A phenylalanine sat amid acidic residues in a loop of the target, a BFN domain-containing protein from Coriobacteriia, offering a large nonpolar surface to a 116-residue nanobody. All structures and binding outcomes described here came from computation, not experiment.

Target sequence: MSLKRMDIQTVVVGGGPISSVIVLRLHDPRGVSSLSLPIKIGTIEASAISLGIDQESTERPLTHDLLRSVLDSLDADIKSVRIVGVRGTTFFSQIELISKEGEHIYVDARPSDAIALAVRTNAPIFADESVLEIAAAPDFTDVEKDVHAQEFEEFRQFIEGVSPEDFS

Starting nanobody: QVQLVESGGGLVQPRGSLRLSCAASGFTFDIFFMSWYRQAPGKEREMVSTIWIEVGLTNYSDSVKGRFTISRDNAKNTVYLHMNSLKPEDTAVYYCNAKAGLESPWGQGTQVTVSS

Folding the sequences together gives this model.
């Protein structure tokens, strides 16, 4: 297993027929490579990640804020979040915890939940090289722009009742 | 064994339009993304557009951005390339490629010719 550091490139909160997605990008301190890993997530989870990135405070904790508070109450630290596998189009991740006693504990989690917690705790995000080999692709630098244009066109097609057999 | 079948190529006037189709069959893995590439005589094969099948994200080369649209019909395991405002430099054999697990099969290609 060879873990590669990942950055959050963007979070797309989908609506209507468009899926929500988080796009991770391979960390490259030289800034030359643009290898991206898009992961489909739920809309609620996409919103949770987006709120965590903005570090917005709410009067009541969201579920992932509560989870962070529980870990804090147990004196446990999150050391990393890891995208460790993919089967079909389903991604698997682990949260690496350090217990109060210094033990390393790995908890299976959906990537969306793991990342939502990572952004709230500033834990680094990694992906296994085998996951990147299967699911990552280059040239995602304009993802937000392309997604908005695509969402508009798919929405137009849906509303107008035009169904090119090509659109999902 | 995954098989990709392209169709929809042909001869078209400049500023005209075409729709290419690529149907996937025979796969035992989910397809992560499908791409259109093209190769003009004497040139290297170049990426035109990619769509991530499950999430619907798309990407385009700069040379076609704004003129071409890729789309999917997941129920039919088919992607389409809608080509508008065609130019003579778009003349090429267009190939479909899919990423299915560690395999990356190609179709046999469809000729698009934009005449003067």
């Amino acid at each position: 297993m060879s873990l590669k550091r990942m950055d959050i490139q963007t979070v797309v909160v989908g609506g209507g027929p468009i899926s929500s997605v988080i796009v991770l990008r391979l960390h490259d301190p030289r800034g030359v490579s643009s290898l991206s890993l898009p992961i489909k997530i739920g809309t609620i989870e996409a919103s949770a990640i987006s709120l965590g990135i903005d570090q917005e405070s709410t009067e009541r904790p969201l579920t992932h804020d509560l989870l962070r508070s529980v870990l804090d109450s147990l004196d446990a630290d999150i050391k990393s979040v890891r995208i460790v596998g993919v089967r079909g189009t389903t991604f698997f991740s682990q949260i690496e915890l350090i217990s109060k006693e210094g033990e390393h504990i790995y908890v299976d989690a959906r990537p969306s939940d793991a990342i939502a917690l990572a952004v709230r705790t500033n834990a680094p995000i990694f992906a296994d090289e085998s996951v990147l080999e299967i699911a990552a692709a280059p040239d995602f630098t304009d993802v937000e722009k392309d997604v908005h244009a695509q969402e508009f066109e798919e929405f137009r097609q849906f509303i107008e009742g035009v169904s090119p057999e090509d659109f999902s | 064994q995954v098989q990709l079948v392209e169709s929809g190529g042909g001869l078209v006037q400049p500023r005209g339009s075409l729709r290419l189709s690529c149907a996937a069959s025979g796969f035992t893995f989910d397809i992560f993304f499908m791409s259109w590439y093209r190769q003009a005589p004497g040139k290297e094969r170049e990426m035109v557009s990619t769509i991530w099948i499950e999430v619907g994200l798309t990407n385009y080369s700069d040379s076609v951005k704004g003129r071409f649209t890729i789309s999917r019909d997941n129920a039919k395991n088919t992607v389409y390339l809608h080509m508008n405002s065609l130019k003579p430099e778009d003349t090429a054999v267009y190939y479909c490629n899919a990423k299915a697990g560690l395999e990356s099969p190609w179709g046999q290609g469809t000729q698009v010719t934009v005449s003067s």

Residues are numbered sequentially along each chain, without an antibody numbering scheme. That phenylalanine, the target's Phe140, lay against the binder's CDR2, while Phe32 of CDR1 covered a largely hydrophobic patch around the target's Val86, Phe91 and Ile134. Each trial was compared with the working design, the best so far.

## Trial 1: positions 33 and 52

With F33Y+W52L, the binder was predicted to bind more tightly. In CDR1, Tyr33 kept the phenylalanine's contact with the target's Ala137 and added Pro138. In CDR2, Leu52 gave up Ala137 but held Pro38 and Phe140. The binder shifted, bringing its Thr50 against Phe140 and taking Phe32 off Phe91. The smaller leucine may have let the loop seat better. Both mutations were carried forward.

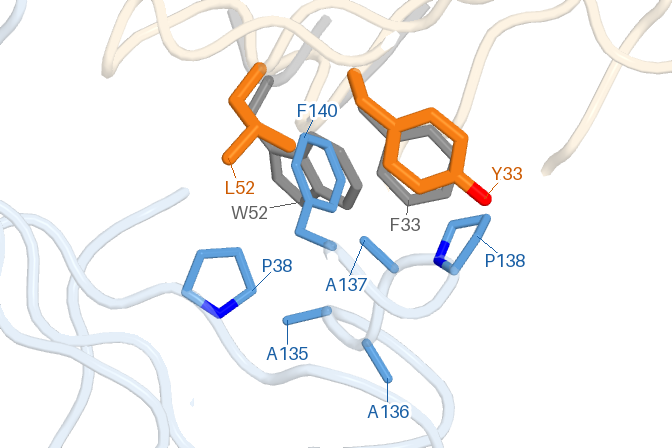
F33Y+W52L beside the target's Pro38, Ala137, Pro138 and Phe140, with old side chains gray, new ones orange and target residues blue. Throughout, dashed lines are the polar contacts of just the one model drawn; the text counts only contacts that most of the models share.

## Trial 2: positions 32 and 58

The F32E+T58R variant was predicted to bind far worse, and no reliable complex emerged. Phe32 had rested on the target's Thr89, Ile134 and Ala135, and Thr58 in CDR2 had hydrogen-bonded to Gln150. Burying a carboxylate against nonpolar residues is costly, although the long arginine could also have been responsible.

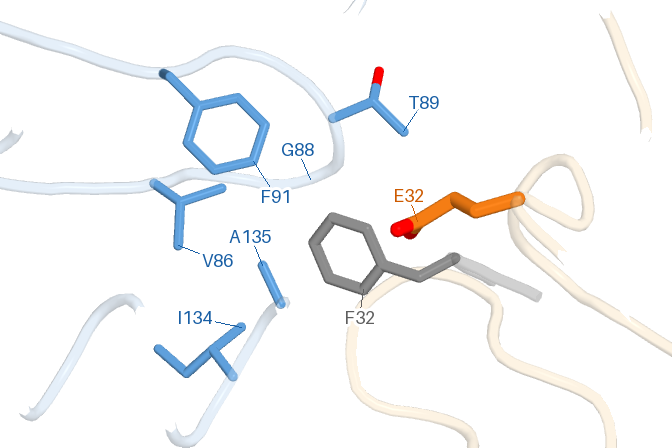
F32E with the target's Val86, Thr89, Phe91, Ile134 and Ala135.

## Trial 3: positions 32 and 57

After F32L+L57I, the complex was expected to form less readily. Leu32 retained only Ala135 of the ring's target partners, suggesting that hydrophobicity without breadth was insufficient. In CDR2, Ile57 traded the target's Val12 and Val143 for Val21 and Val147, and the repositioned binder lost Val55's contact with Val21.

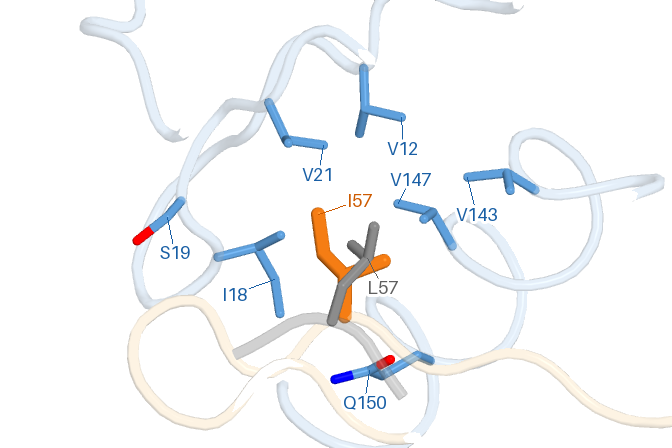
L57I among the target's Val12, Val21, Val143 and Val147.

## Trial 4: positions 55 and 57

For V55P+L57Y, computed binding was far weaker than the working design's, with no dependable placement on the target. Val55 had nestled against the target's Ser19, Val21 and Lys40, and Leu57 against Val12 and Val143. Proline may have distorted CDR2, or tyrosine may have crowded the valines.

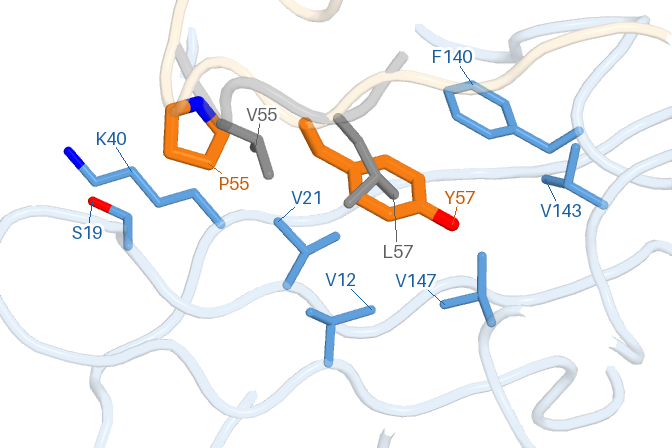
V55P+L57Y near the target's Val12, Ser19, Val21, Lys40 and Val143.

## Trial 5: positions 29 and 50

With F29D+T50M, the modelled binder held the target more tightly. Neither residue at CDR1 position 29 made steady contact. In CDR2, Thr50 had reached only the target's Phe140, whereas the longer, flexible Met50 also reached Pro138. The binder resettled and Phe32 regained Phe91. Methionine offered the more visible explanation, but an indirect effect of Asp29 remained possible. Both joined the working design.

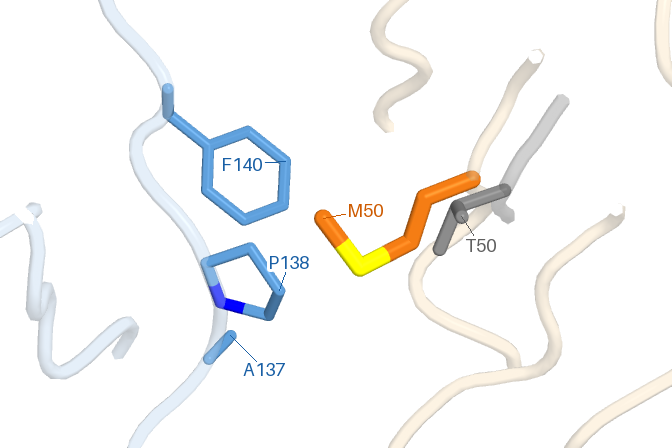
T50M beside the target's Ala137, Pro138 and Phe140.

## Trial 6: positions 50 and 52

The M50T+L52W variant bound worse in the prediction. Trp52 recovered the target's Ala137, but Thr50 lost steady contact altogether. As the binder moved, framework Thr69 met the target's Glu153, while Tyr33 left Pro138 and Val55 lost its contact and backbone hydrogen bond with Ser19. The larger ring seemed to gain surface at its neighbors' expense.

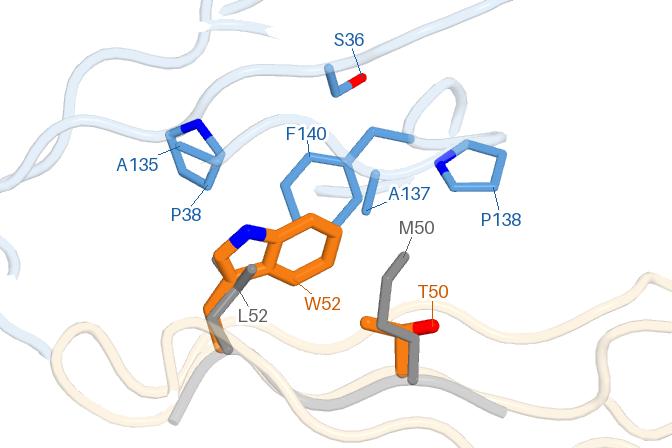
M50T+L52W with the target's Pro38, Ala137, Pro138 and Phe140.

## Trial 7: positions 33 and 50

Y33F+M50T gave a complex predicted to form less readily. Phe33 kept the tyrosine's target partners, Ala137 and Pro138, but Thr50 held only Phe140, and the binder's Glu54 lost its salt bridge to Lys40. Suspicion fell on the shortened residue 50, although the missing hydroxyl at 33 could have contributed.

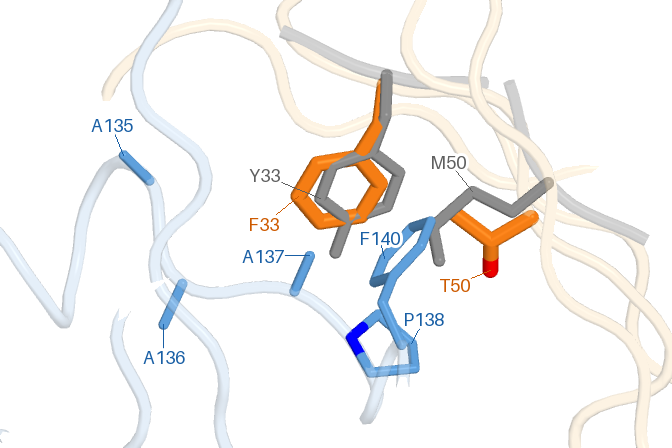
Y33F+M50T against the target's Ala137, Pro138 and Phe140.

## Trial 8: positions 30 and 99

For D30T+K99T, predicted binding fell far below the working design's, and the model found no convincing arrangement. Asp30 in CDR1 had merely brushed the target's Gly88 and Thr89. Lys99 in CDR3 had lain along Ile134 and hydrogen-bonded to the backbone of Glu133, a reach that threonine probably could not match.

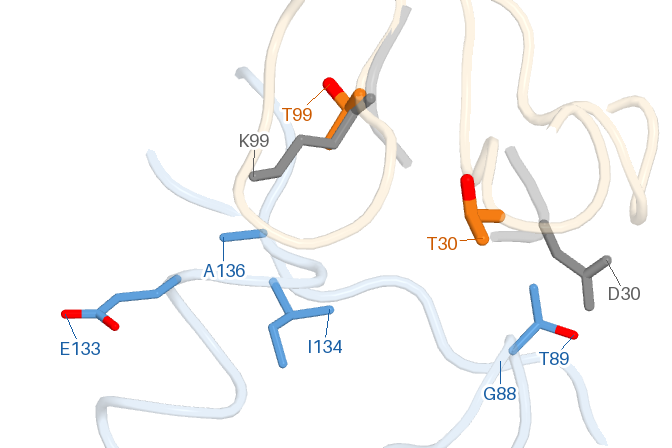
D30T+K99T, laid onto the earlier design's pose, near the target's Gly88, Thr89, Glu133 and Ile134.

## Trial 9: positions 32 and 102

With F32Q+L102T, the binder was computed to bind less tightly. Gln32 hydrogen-bonded to the backbone of the target's Gly88 and kept Ala135, but abandoned Val86, Thr89, Phe91 and Ile134. In CDR3, Leu102 had leaned on Glu133 and Ile134, whereas Thr102 only grazed Ile134. The new bond apparently could not repay the lost nonpolar burial.

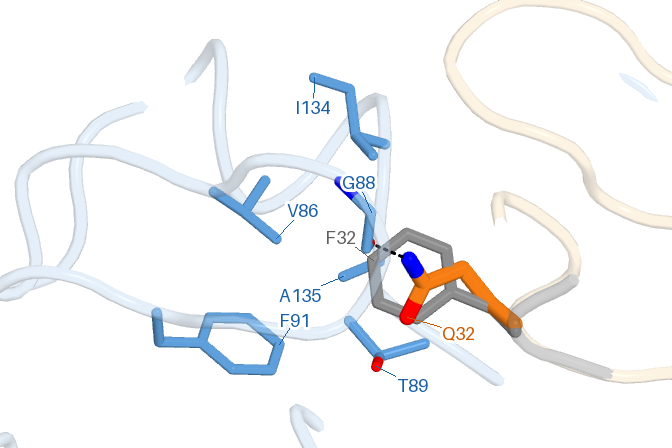
F32Q, with the old binder laid onto the new pose, near the target's Gly88, Phe91, Ile134 and Ala135.

## Trial 10: positions 32 and 59

The F32T+N59H variant was also expected to bind worse. Thr32 vacated the hydrophobic patch and just skimmed the target's Gly88 and Thr89. In CDR2, His59 stayed against Phe140 but lacked the asparagine's hydrogen bond to the backbone of Asp139. Either loss could have mattered.

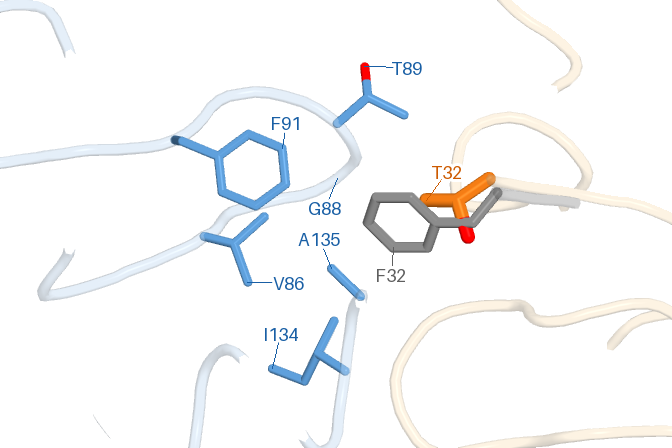
F32T facing the target's Val86, Gly88, Thr89, Phe91 and Ile134.

## Trial 11: positions 58 and 101

After T58I+G101S, the modelled complex formed less readily. Both sites stayed peripheral: residue 58 added a faint touch of the target's Phe140 to that of Asp146, and residue 101 in CDR3 brushed Gly88 and Ile134 instead of Glu133 and Ile134. The binder shifted, however, and Leu102 lost Glu133 and Ile134. CDR3 may have depended on glycine's conformational freedom.

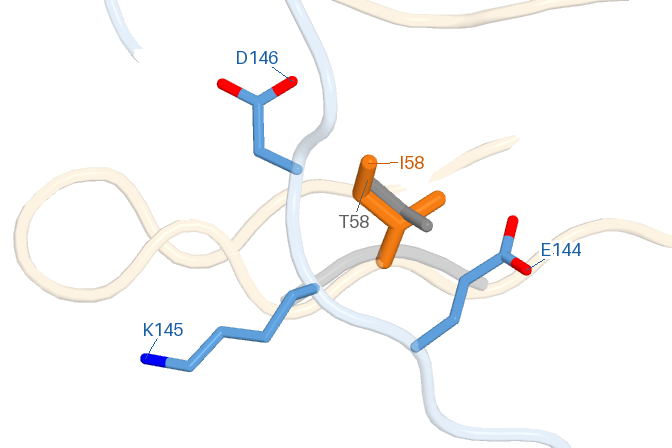
T58I, with the old binder laid onto the new pose, near the target's Glu144, Lys145 and Asp146.

## Trial 12: positions 30 and 101

For D30T+G101F, predicted binding was weaker than the working design's. Thr30 remained marginal, while Phe101 spread over the target's Val86, Arg87, Gly88 and Ile134. In the altered complex, Tyr33 gained a hydrogen bond to the backbone of the target's Ala136, and Leu102 lost Glu133. The contacts, mostly gains, did not explain the decline.

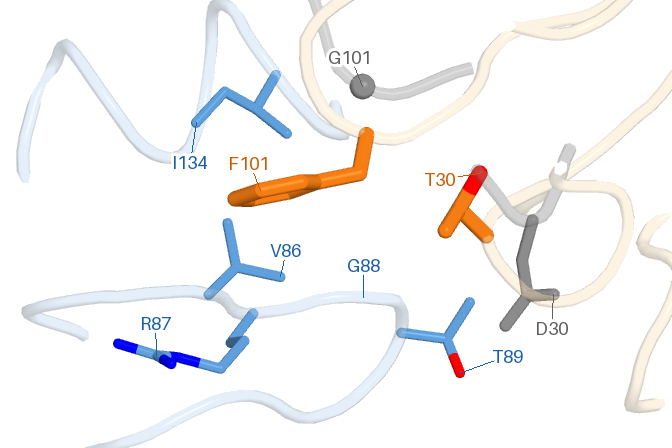
D30T+G101F near the target's Val86, Arg87, Gly88, Thr89 and Ile134.

## Trial 13: positions 50 and 55

With M50V+V55Y, the binder was predicted to bind far less tightly. Val50 kept the target's Phe140 but fell short of Pro138. Tyr55 exchanged the valine's Ser19 contact and backbone bond for extensive contacts around Pro38, Ile39 and Lys40, including backbone hydrogen bonds. Its bulk may have displaced the binder: Phe32 moved off Val86 and Ile134 toward Pro38, and Glu54's salt bridge broke.

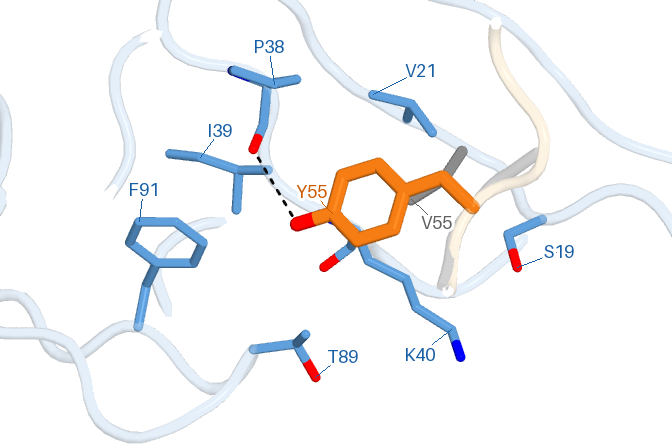
V55Y among the target's Ser19, Val21, Pro38, Ile39 and Lys40.

## Trial 14: positions 54 and 59

The E54Q+N59Y variant bound about equally well in the prediction. In CDR2, Glu54 had formed a salt bridge with the target's Lys40 and a hydrogen bond with Thr89; Gln54 simply rested on Thr89. Tyr59 left Asp139 and Phe140, lightly meeting Val143 and Asp146. These losses did not explain the tie, and the working design stood.

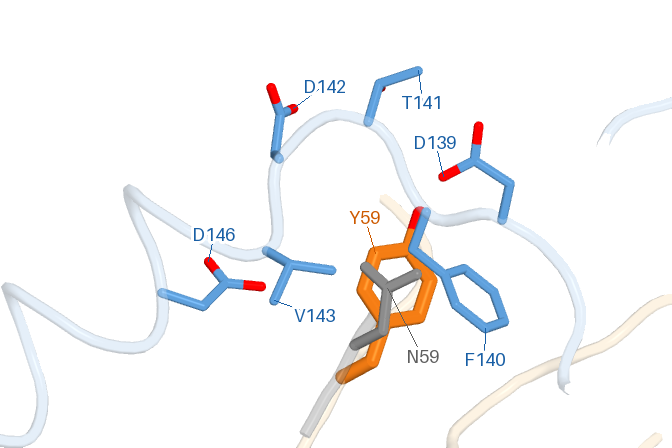
N59Y near the target's Asp139, Phe140, Val143 and Asp146.

## Trial 15: positions 54 and 58

After E54Q+T58G, the complex was expected to form more readily. Gln54 again kept contact with the target's Thr89 without the salt bridge. Where Thr58 had grazed Asp146, Gly58 also lightly met Phe140 and Gln150. The contacts offered little explanation, though glycine may have let CDR2 relax, and an exposed salt bridge often barely repays the cost of shedding water. Both mutations were kept.

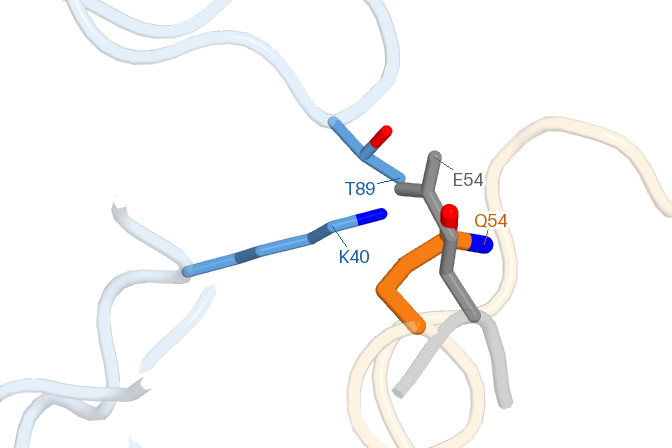
E54Q beside the target's Lys40 and Thr89.

## Trial 16: positions 52 and 58

For L52W+G58T, computed binding was weaker than the working design's. Trp52 added the target's Ala135, Ala136 and Ala137 to the leucine's partners, while Thr58 brushed only Phe140. The binder shifted, bringing Leu57 onto Val21 but breaking Val55's backbone bond to Ser19. That bond had also broken in trial 6, suggesting that tryptophan disturbed the seating of CDR2.

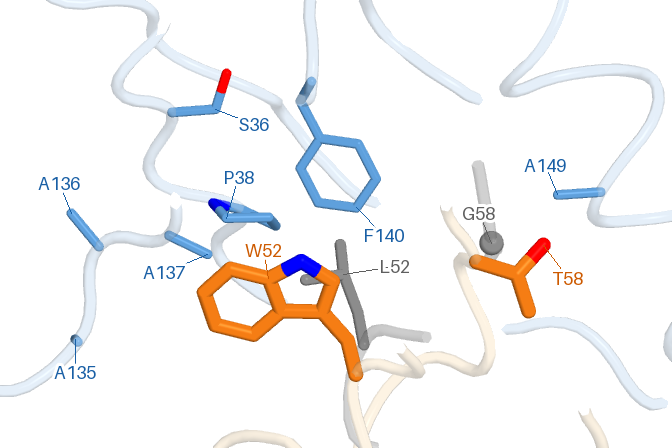
L52W+G58T with the target's Pro38, Ala135, Ala136, Ala137 and Phe140.

## The resulting design

The best design came from trial 15 and carried F29D+F33Y+T50M+W52L+E54Q+T58G. It was predicted to bind far better than the starting nanobody, with moderate confidence in the modelled interface.

Final sequence: QVQLVESGGGLVQPRGSLRLSCAASGFTDDIFYMSWYRQAPGKEREMVSMILIQVGLGNYSDSVKGRFTISRDNAKNTVYLHMNSLKPEDTAVYYCNAKAGLESPWGQGTQVTVSS

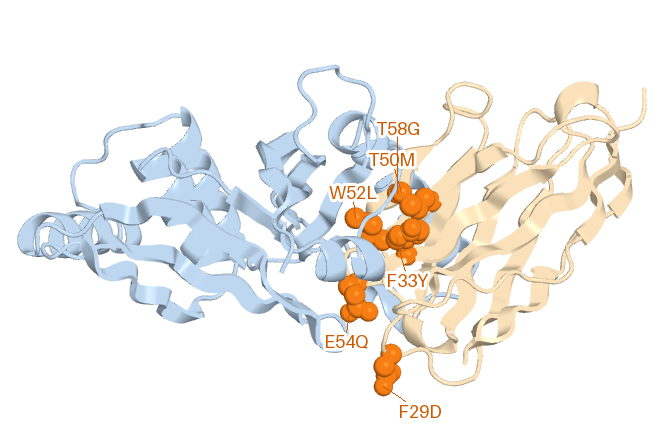
The final complex, with the target pale blue, the binder pale orange and side chains that differ from the start as orange spheres.

Every trial paired two mutations, so preferences at single positions remained inferences. The predictions favored a broad aromatic ring at binder position 32, covering the target's Val86, Phe91 and Ile134. Around the target's loop from Ala136 to Phe140, they favored Tyr33, a long, flexible Met50 and a moderately sized Leu52. Compact Val55 belonged beside the target's Ser19 and Val21, and Leu57 against Val143 and Val147. Neutral Gln54 paired well with Gly58, while Lys99 and Leu102 held the target's Glu133 and Ile134, with glycine at 101.

The predictions disfavored smaller or polar residues at 32, short branched ones at 50, tryptophan at 52, proline or tyrosine at 55, and shortening 99 or 102. Larger side chains that collected new contacts but displaced the binder were a poor exchange.